# Antibody design against ribosomal protein L29

The target was 50S ribosomal protein L29 from the Microgenomates group, a component of the large ribosomal subunit. The site lay on its helices, where hydrophobic side chains sit among polar and positively charged ones.

Target sequence: MATSKTKSNTSANITELNKELTKINQELQATRLDIKAGVQSNTNAHKPLKRKKAQLIYQIHQLTKQTKK

Starting antibody Fv: VH: QVQLVQSGAEVKKPGASVKVSCKASGYTFTEDFMHWVRQAPGQGLEWMGTIWPNVGLTNYAQKFQGRVSMTRDTSTSTVYMELSSLRYEDTAVYYCARQELLSDLSSGGRLRYGDEYWGQGTLVTVSS VL: QSVLTQPASVSGSPGQSITISCTGTSSNIGGGDAVSWYQQHPGKAPKLMIYEDSERASGVSSRFSGSKSGNTASLTISGLQAEDEADYYCFSHALFDDAVFGGGTKLTVL

Computed backbone of the complex, before any changes:
Amino acid sequence: MATSKTKSNTSANITELNKELTKINQELQATRLDIKAGVQSNTNAHKPLKRKKAQLIYQIHQLTKQTKK
Amino acid sequence: QVQLVQSGAEVKKPGASVKVSCKASGYTFTEDFMHWVRQAPGQGLEWMGTIWPNVGLTNYAQKFQGRVSMTRDTSTSTVYMELSSLRYEDTAVYYCARQELLSDLSSGGRLRYGDEYWGQGTLVTVSS
Amino acid sequence: QSVLTQPASVSGSPGQSITISCTGTSSNIGGGDAVSWYQQHPGKAPKLMIYEDSERASGVSSRFSGSKSGNTASLTISGLQAEDEADYYCFSHALFDDAVFGGGTKLTVL
């Protein structure tokens, strides 16, 4: 039960983190286009998204290592 | 030792598509990134995009957005790059490059890029 | 896509030191993106020389060193040898994000 539940939670966590990463990546691309087009006046609006993207990548990488035996 | 073996040279007509493969060995395929880089004859290096095989996530250079598709098959440890609507200027050598990821052990829990290993290159010629 | 600015060519004599510059913007190099350097001999795939601004890749001579300040990265080659004659590219990237090569520099050893 516990080991099976742990494996399932880890796989589900990677799946959910990948969904979040995909959304952040799309939002980052859109924000950069808005900055380039002048629609977004804050030319640093992309930086918080970039930071969150890096955090998600780190989390997924760590969880991927945990699922390897 | 890391090895990246790419598919053979291709000749295509304008308007066609090409799909280049890159088979990886010697490392954990899903843990590292794979870049695609091309070089037209007599020209410099051009980054096309990156795929992360564990989740299939891609990041494409804006120039290729809409024409490039990067995929992987984890069961064969192979990545693919497909470029559509080929033009004469797409004639180039196409490289895959494995990007090692390094963990920061001291603080912050950051990933950094490490060493790289490059495939042998695949010449794609677009000709009538 | 944006190109990092490198001189088209540099030259030096055997035994000299030379520096190749790579200038970007606050959105890439100046924003803290990591810089890599590649050496490419004719007909060959590029070879990674420097990564993370100043770290030498495996097997790379200590004659090669990298640095970064502001919007500019630099590759310095000391004790020039004939085999150093090649094209050199800088590359700016953040983790799984947009990346860009410089235009390349042809190094001639006279």
């Amino acid at each position: 039960m516990a080991t099976s539940k742990t494996k399932s939670n880890t796989s589900a966590n990677i799946t959910e983190l990948n969904k979040e990463l995909t959304k952040i990546n799309q939002e980052l691309q859109a924000t950069r286009l808005d900055i380039k087009a002048g629609v977004q006046s804050n030319t640093n609006a992309h930086k918080p998204l970039k930071r969150k993207k890096a955090q998600l990548i780190y989390q997924i990488h760590q969880l991927t290592k945990q699922t390897k035996k | 030792q890391v090895q990246l073996v790419q598919s053979g040279a291709e000749v295509k007509k304008p308007g066609a598509s090409v799909k280049v493969s890159c088979k990886a060995s010697g490392y954990t395929f899903t843990e590292d990134f794979m870049h695609w880089v091309r070089q037209a004859p007599g020209q410099g290096l051009e980054w096309m995009g990156t795929i992360w095989p564990n989740v299939g996530l891609t990041n494409y250079a804006q120039k290729f957005q809409g024409r490039v598709s990067m995929t992987r098959d984890t069961s064969t440890s192979t990545v693919y790059m497909e470029l559509s609507s080929l033009r004469y200027e797409d004639t180039a050598v196409y490289y895959c490059a494995r990007q090692e990821l390094l963990s920061d052990l001291s603080s912050g829990g950051r990933l950094r890029y490490g060493d790289e290993y490059w495939g042998q290159g695949t010449l794609v010629t677009v000709s009538s | 896509q944006s190109v990092l600015t490198q001189p088209a060519s540099v030259s030096g004599s055997p035994g000299q030191s030379i520096t190749i510059s790579c200038t970007g913007t606050s959105s890439n190099i100046g924003g803290g993106d990591a810089v890599s350097w590649y050496q490419q001999h004719p007909g060959k795939a590029p070879k990674l020389m420097i990564y993370e601004d100043s770290e030498r890749a495996s097997g790379v001579s200590s004659r090669f060193s990298g640095s970064k300040s502001g919007n500019t990265a630099s590759l310095t080659i000391s004790g020039l040898q004939a085999e150093d004659e090649a094209d050199y590219y800088c590359f700016s990237h953040a983790l799984f994000d947009d990346a860009v090569f410089g235009g390349g520099t042809k190094l001639t050893v006279l």

Numbering runs sequentially along each chain. All structures and outcomes were computed, with each effect based on a model's assessment of the predicted interface. Each candidate was built on the best design so far, called the working design, and compared with it.

## 1. Heavy-chain W52N and V55L

In CDR-H2, W52 lay against target L21, I57 and I60, and V55 against target N18. The candidate showed far poorer predicted binding and was dropped. It could not be placed reliably, plausibly because asparagine cannot cover the hydrophobic patch that tryptophan spanned, though V55L may have contributed.

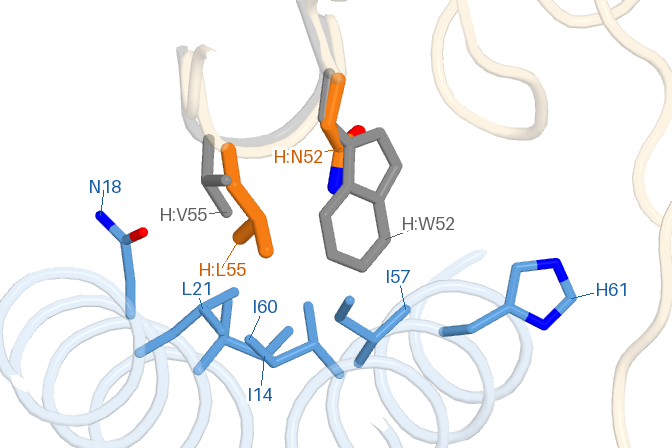
Heavy-chain W52N and V55L overlaid on the earlier pose near target N18, L21, I57 and I60, with old side chains gray, new ones orange and target residues blue. In every panel, a dashed line is a polar contact in that particular model; the discussion ignores those that don't recur across predictions.

## 2. Heavy-chain R110Y and L111Y

In CDR-H3, R110 grazed target Y58, while L111 rested on target I57, Y58 and H61. The candidate was predicted to lose affinity and was set aside. Its pose was uncertain, but tyrosine may have been too bulky for the leucine's place.

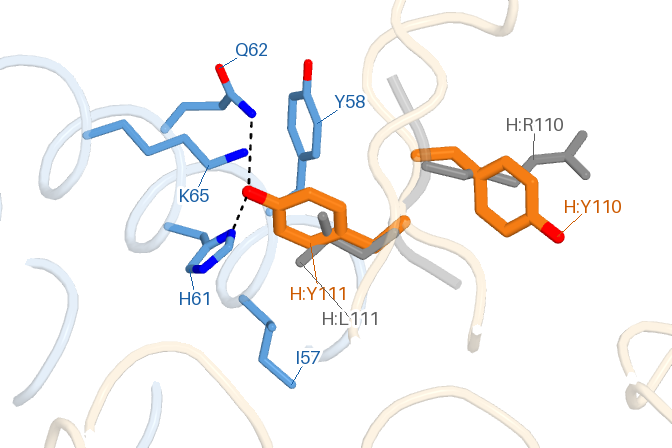
Heavy-chain R110Y and L111Y near target I57, Y58 and H61.

## 3. Heavy-chain L111K and light-chain D97L

L111 met target I57, Y58 and H61, and D97 in CDR-L3 formed a salt bridge with target R32. The computed binding call was a large loss, and neither replacement was kept. No dependable pose emerged. Putting charge on a hydrophobic surface and removing an ion pair could each have hurt.

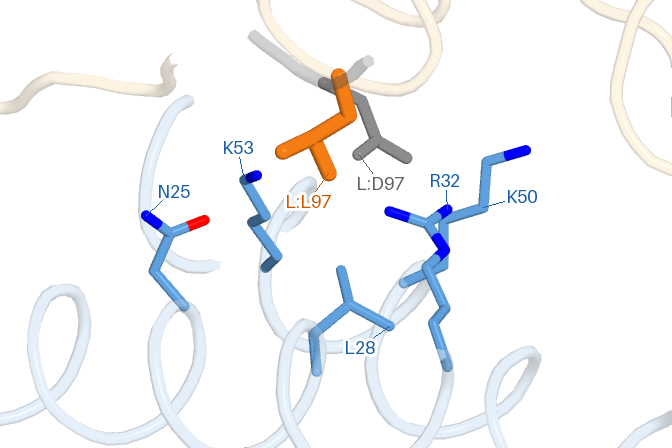
Light-chain D97L overlaid on the earlier pose near target L28, R32 and K53.

## 4. Heavy-chain N54L and light-chain A94E

N54 hydrogen-bonded to target T64, and A94 brushed target K50. The predicted binding outlook was positive, and this became the working design. L54 lightly touched target I60 and T64, while E94 formed a salt bridge with K50 as light-chain D33 lost its own. With one ion pair traded for another, the contacts did not clearly explain the gain.

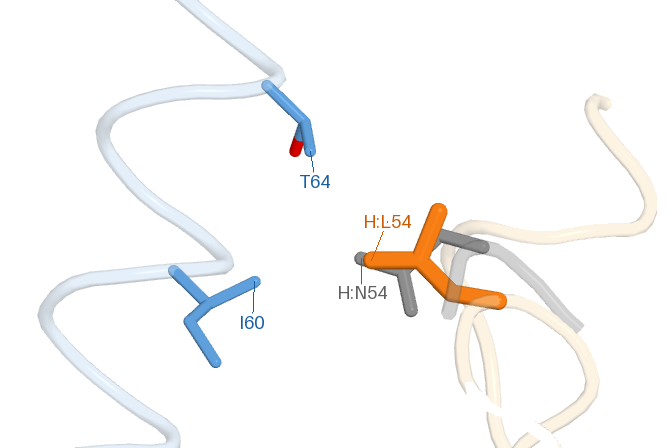
Heavy-chain N54L beside target I60 and T64.

## 5. Heavy-chain G109L and light-chain D97R

G109 just reached target Y58, and D97 paired with target R32. The candidate showed much weaker modelled binding and was dropped. Its placement was unreliable. Arginine facing arginine could repel, and leucine may have restricted a loop that relied on glycine's flexibility.

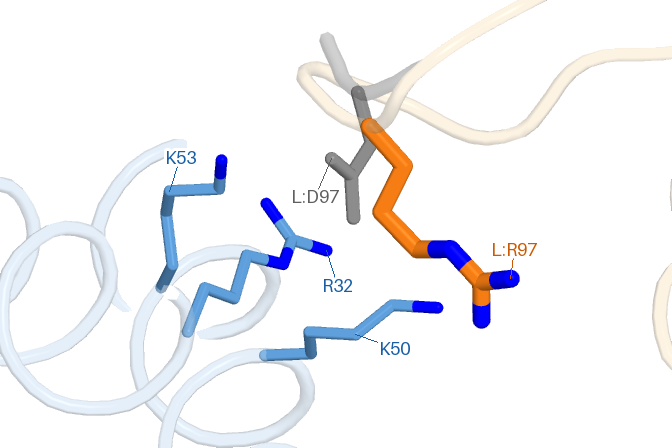
Light-chain D97R overlaid on the earlier pose near target R32 and K53.

## 6. Heavy-chain V55T and L101Y

V55 contacted target N18, and L101 in CDR-H3 contacted target H61. The candidate was expected to lose much of its affinity and was discarded. Both replacements added a hydroxyl at a nonpolar side chain's contact, a possible cost that the uncertain pose could not confirm.

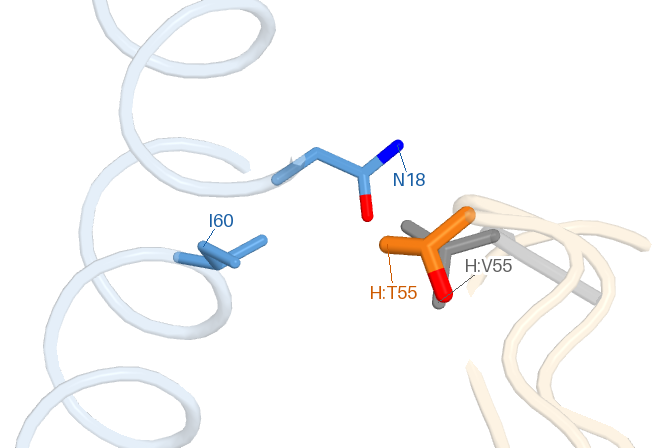
Heavy-chain V55T near target N18 and I60.

## 7. Heavy-chain E31D, L57G and L101N

E31 in CDR-H1 paired with target K65, L57 lay along target L21 and N25, and L101 met target H61. The predicted call was a heavy loss, leaving the working design unchanged. No pose was trustworthy. Losing two leucines probably reduced hydrophobic contact, and the shorter acid may have reached less well.

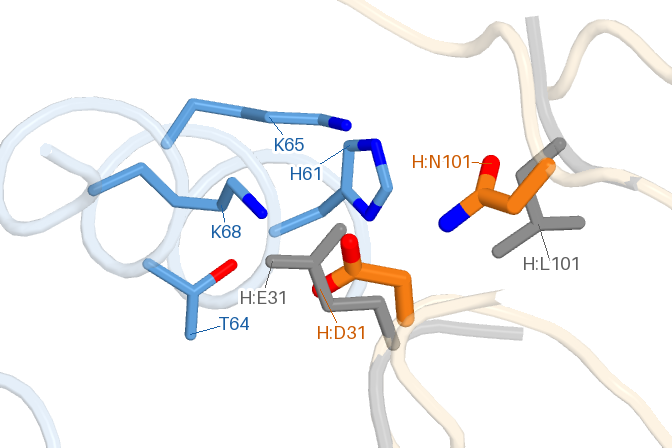
Heavy-chain E31D and L101N overlaid on the earlier pose near target H61 and K65.

## 8. Heavy-chain L54H and L111G

L54 skimmed target I60 and T64, while L111 sat against target I57, Y58 and H61. The computed outlook was strongly negative, and both were dropped. The binder had no convincing placement. Glycine would leave the leucine's space empty, though histidine's polarity may also have mattered.

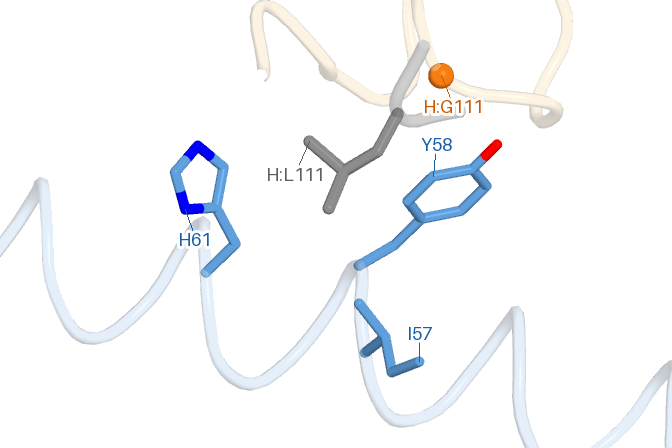
Heavy-chain L111G near target I57, Y58 and H61.

## 9. Heavy-chain E116M and light-chain G31D

Neither E116 in CDR-H3 nor G31 in CDR-L1 had a steady target contact. The candidate showed far better predicted binding and became the working design. D31 formed salt bridges with target K47 and K50, while M116 made no steady contact.

Heavy-chain F33, N59 and L105 gained contacts with target I57, N25 and Y58, respectively. A few others lapsed, including light-chain E94's bridge to K50. An acid between two lysines was the likeliest benefit, although M116 could have acted indirectly.

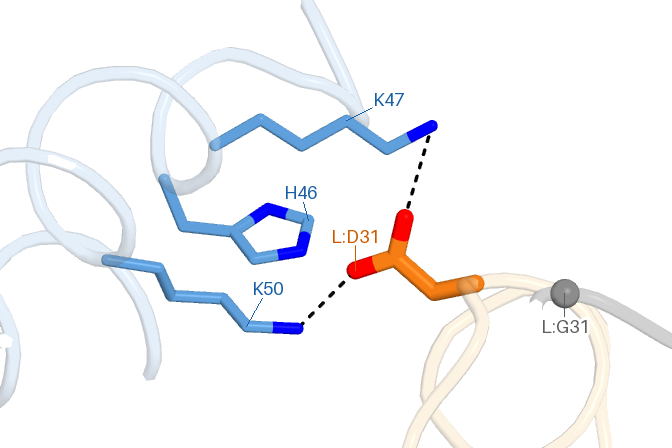
Light-chain G31D beside target K47 and K50.

## 10. Heavy-chain E31K and D115E

E31 bridged target K65 and K68, whereas D115 had no steady contact. The candidate was predicted to lose considerable affinity and was not kept. K31 lay against target H61, and E115 still made no steady contact. Heavy-chain S103 gained a hydrogen bond to target Q62, but the N59 and L105 contacts disappeared. The cause could have been the lost salt bridges or an indirect effect of D115E on CDR-H3.

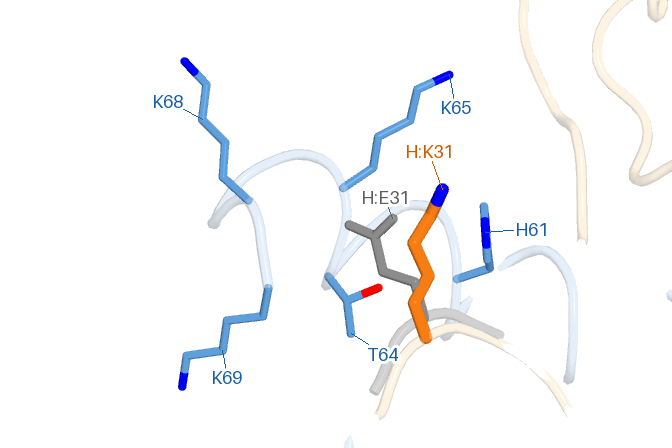
Heavy-chain E31K near target H61, K65 and K68.

## 11. Heavy-chain L54F and L101P, light-chain D97G

L54 rested on target I60 and T64, and L101 on target H61. D97 touched target L28 and paired with R32. The modelled binding call was a large loss, so the working design stood. F54 additionally reached target I14, P101 still met H61, and G97 only brushed target K53. Losing the R32 bridge, along with heavy-chain contacts from T28, F33 and L57, may have outweighed the additions.

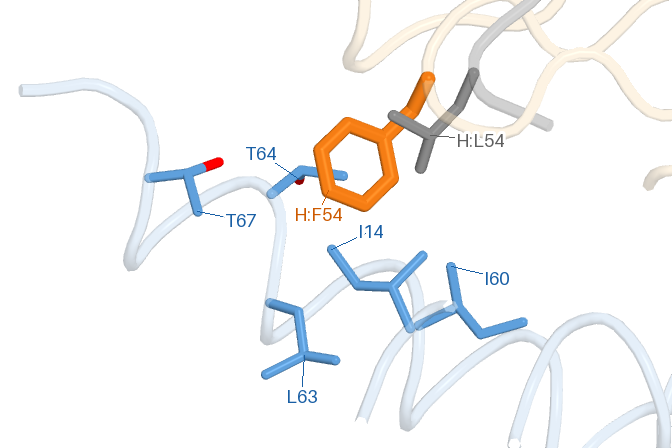
Heavy-chain L54F near target I14, I60 and T64.

## 12. Heavy-chain T28Q, L101F and R110Y

T28 hydrogen-bonded to target K68, L101 met target H61, and R110 sat close to the like charge of target K50. The predicted outlook was neutral, and the candidate was not adopted. Q28 only grazed K68, F101 kept the H61 contact, and Y110 lay against target K50 and R51, hydrogen-bonding to the latter. Relief of repulsion may have offset the lost bond to K68 and heavy-chain E31's lost bridge to target K65.

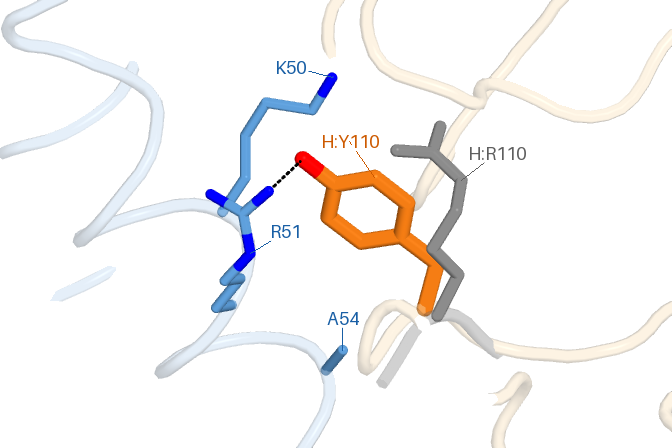
Heavy-chain R110Y beside target K50, R51 and A54.

## 13. Heavy-chain L54N and light-chain D31R

L54 contacted target I60 and T64, and D31 bridged target K47 and K50. The candidate showed far poorer computed binding and was dropped. N54 regained its hydrogen bond to T64, but R31 put positive charge beside K50, which also lost its contacts with light-chain D33 and E94. Charge reversal probably disrupted this cluster, though losing the leucine may have added to the cost.

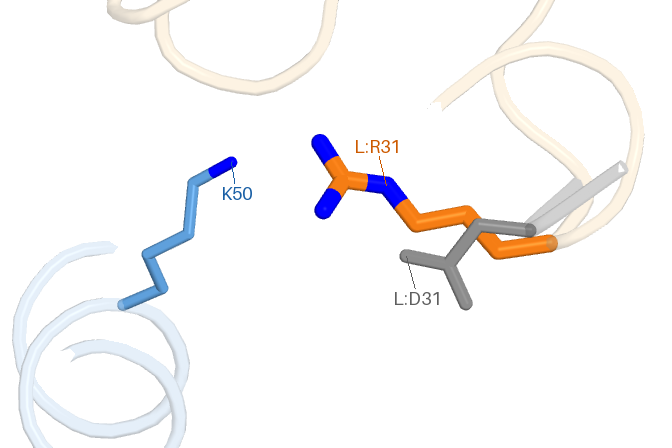
Light-chain D31R near target K50, with the old binder overlaid on the new pose.

## 14. Heavy-chain E31K and Y113F, light-chain A34G

E31 paired with target K65 and K68, while Y113 and A34 had no steady contacts. The candidate was predicted to gain affinity and became the working design. K31 again lay against target H61, and F113 and G34 made no steady contacts. The heavy-chain T58 backbone bonded to target N25, and heavy-chain Q62 reached target L33. Light-chain D31 lost its bridge to target K50.

Since candidate 10 also carried E31K, losing those salt bridges could not alone decide the outcome. The accompanying replacements probably mattered, perhaps by shaping the loops.

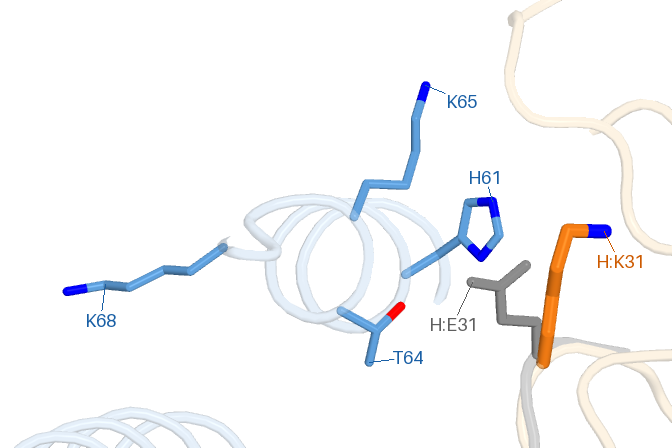
Heavy-chain E31K near target H61, T64, K65 and K68.

## 15. Heavy-chain L111F and light-chain D31G

L111 nestled against target A54, I57 and Y58, and D31 paired with target K47. The predicted call was a steep loss, and neither was retained. The pose was unresolved, but the ring may have crowded the helix while glycine removed an ion pair.

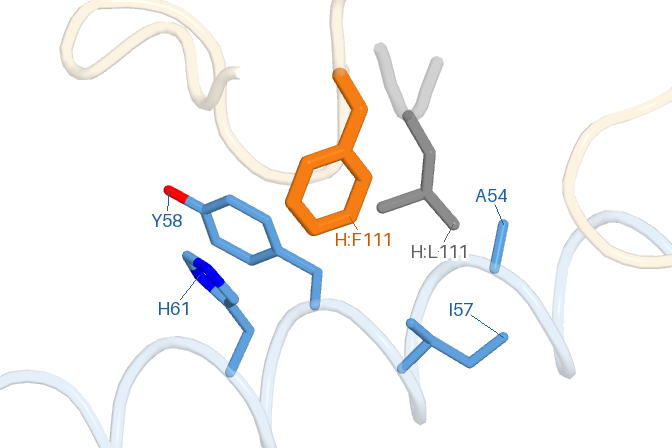
Heavy-chain L111F near target A54, I57 and Y58.

## 16. Heavy-chain S103N and light-chain D33S

S103 made a backbone hydrogen bond with target Q62, and D33 bridged target K50. The modelled outlook was negative, so the working design stayed. N103 bonded to target H61 instead, S33 only skimmed K50, and heavy-chain L54 lost touch with target I60. The new hydrogen bond probably could not compensate for these losses.

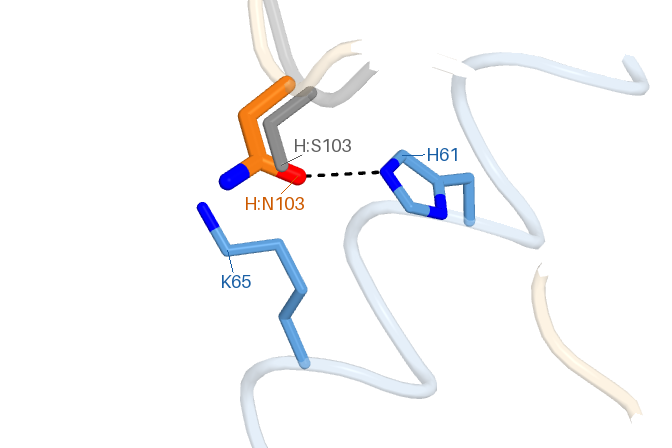
Heavy-chain S103N near target H61 and K65.

## 17. Heavy-chain V55T and light-chain D97R

V55 touched target N18, and D97 lay against target L28 and R32. The candidate showed much poorer predicted binding and was discarded. No reliable pose formed. Repulsion from R32 was again plausible, but could not be separated from threonine's added polarity.

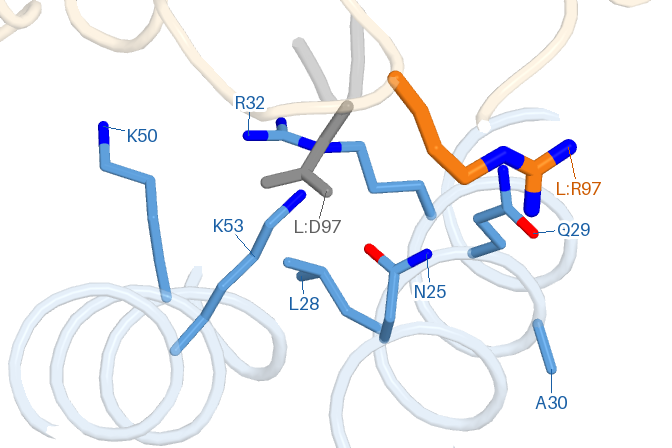
Light-chain D97R overlaid on the earlier pose near target L28, R32 and K53.

## 18. Heavy-chain W52H and V55L, light-chain D97A

W52 covered target L21, I57 and I60, V55 met target N18, and D97 met target L28 and R32. The candidate was expected to lose a great deal of affinity and was dropped. Its placement was uncertain. Histidine's smaller, more polar ring probably covered the patch poorly, though either companion could have contributed.

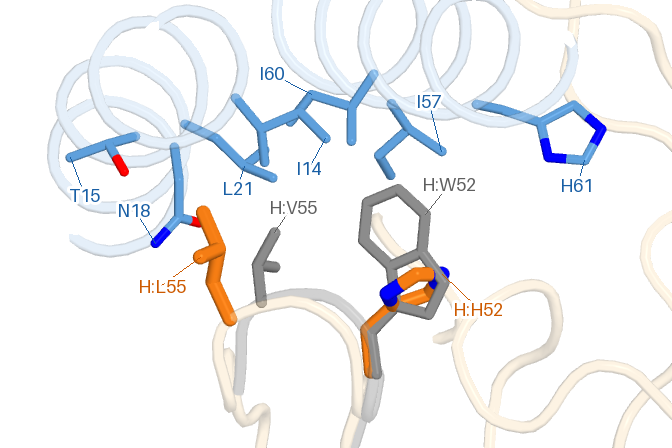
Heavy-chain W52H and V55L overlaid on the earlier pose near target N18, L21, I57 and I60.

## The final design and what the predictions favored

Candidate 14 was the overall best, with a confidently modelled interface and far better predicted binding than the start. It carried heavy-chain E31K, N54L, Y113F and E116M, and light-chain G31D, A34G and A94E.

Final sequences: VH: QVQLVQSGAEVKKPGASVKVSCKASGYTFTKDFMHWVRQAPGQGLEWMGTIWPLVGLTNYAQKFQGRVSMTRDTSTSTVYMELSSLRYEDTAVYYCARQELLSDLSSGGRLRFGDMYWGQGTLVTVSS VL: QSVLTQPASVSGSPGQSITISCTGTSSNIGDGDGVSWYQQHPGKAPKLMIYEDSERASGVSSRFSGSKSGNTASLTISGLQAEDEADYYCFSHELFDDAVFGGGTKLTVL

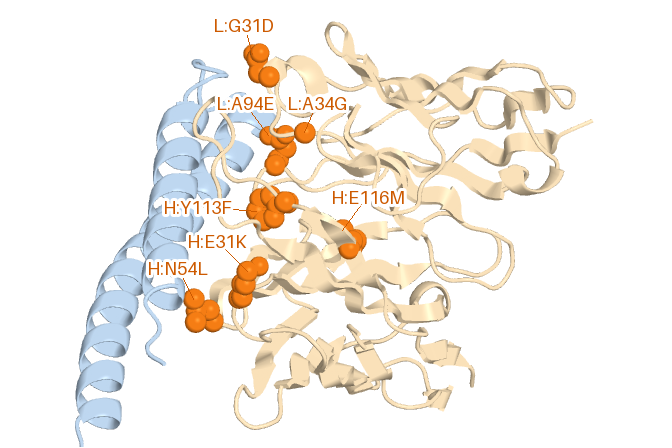
The final complex, with the target pale blue, the binder pale orange and side chains that differ from the start as orange spheres.

No replacement was tested alone, so these preferences were inferred from combinations.

The predictions favored hydrophobic coverage of the helices. On the heavy chain, this meant tryptophan at 52 over target L21, I57 and I60, and leucine at 111 against target A54, I57 and Y58. Leucines at 54 and 57 and valine at 55 flanked the tryptophan. Position 101 accepted leucine or, apparently, phenylalanine against target H61.

They also favored light-chain acids facing the target's basic residues: D31 toward K47, D33 and E94 toward K50, and D97 and D98 around R32 and K36. The acid at heavy-chain 31 appeared dispensable in the right company.

The changes to avoid, on these predictions, were smaller polar residues at heavy-chain 52, aromatic, charged or absent side chains at heavy-chain 111, and removal or reversal of the light-chain negative charges facing target R32, K47 and K50.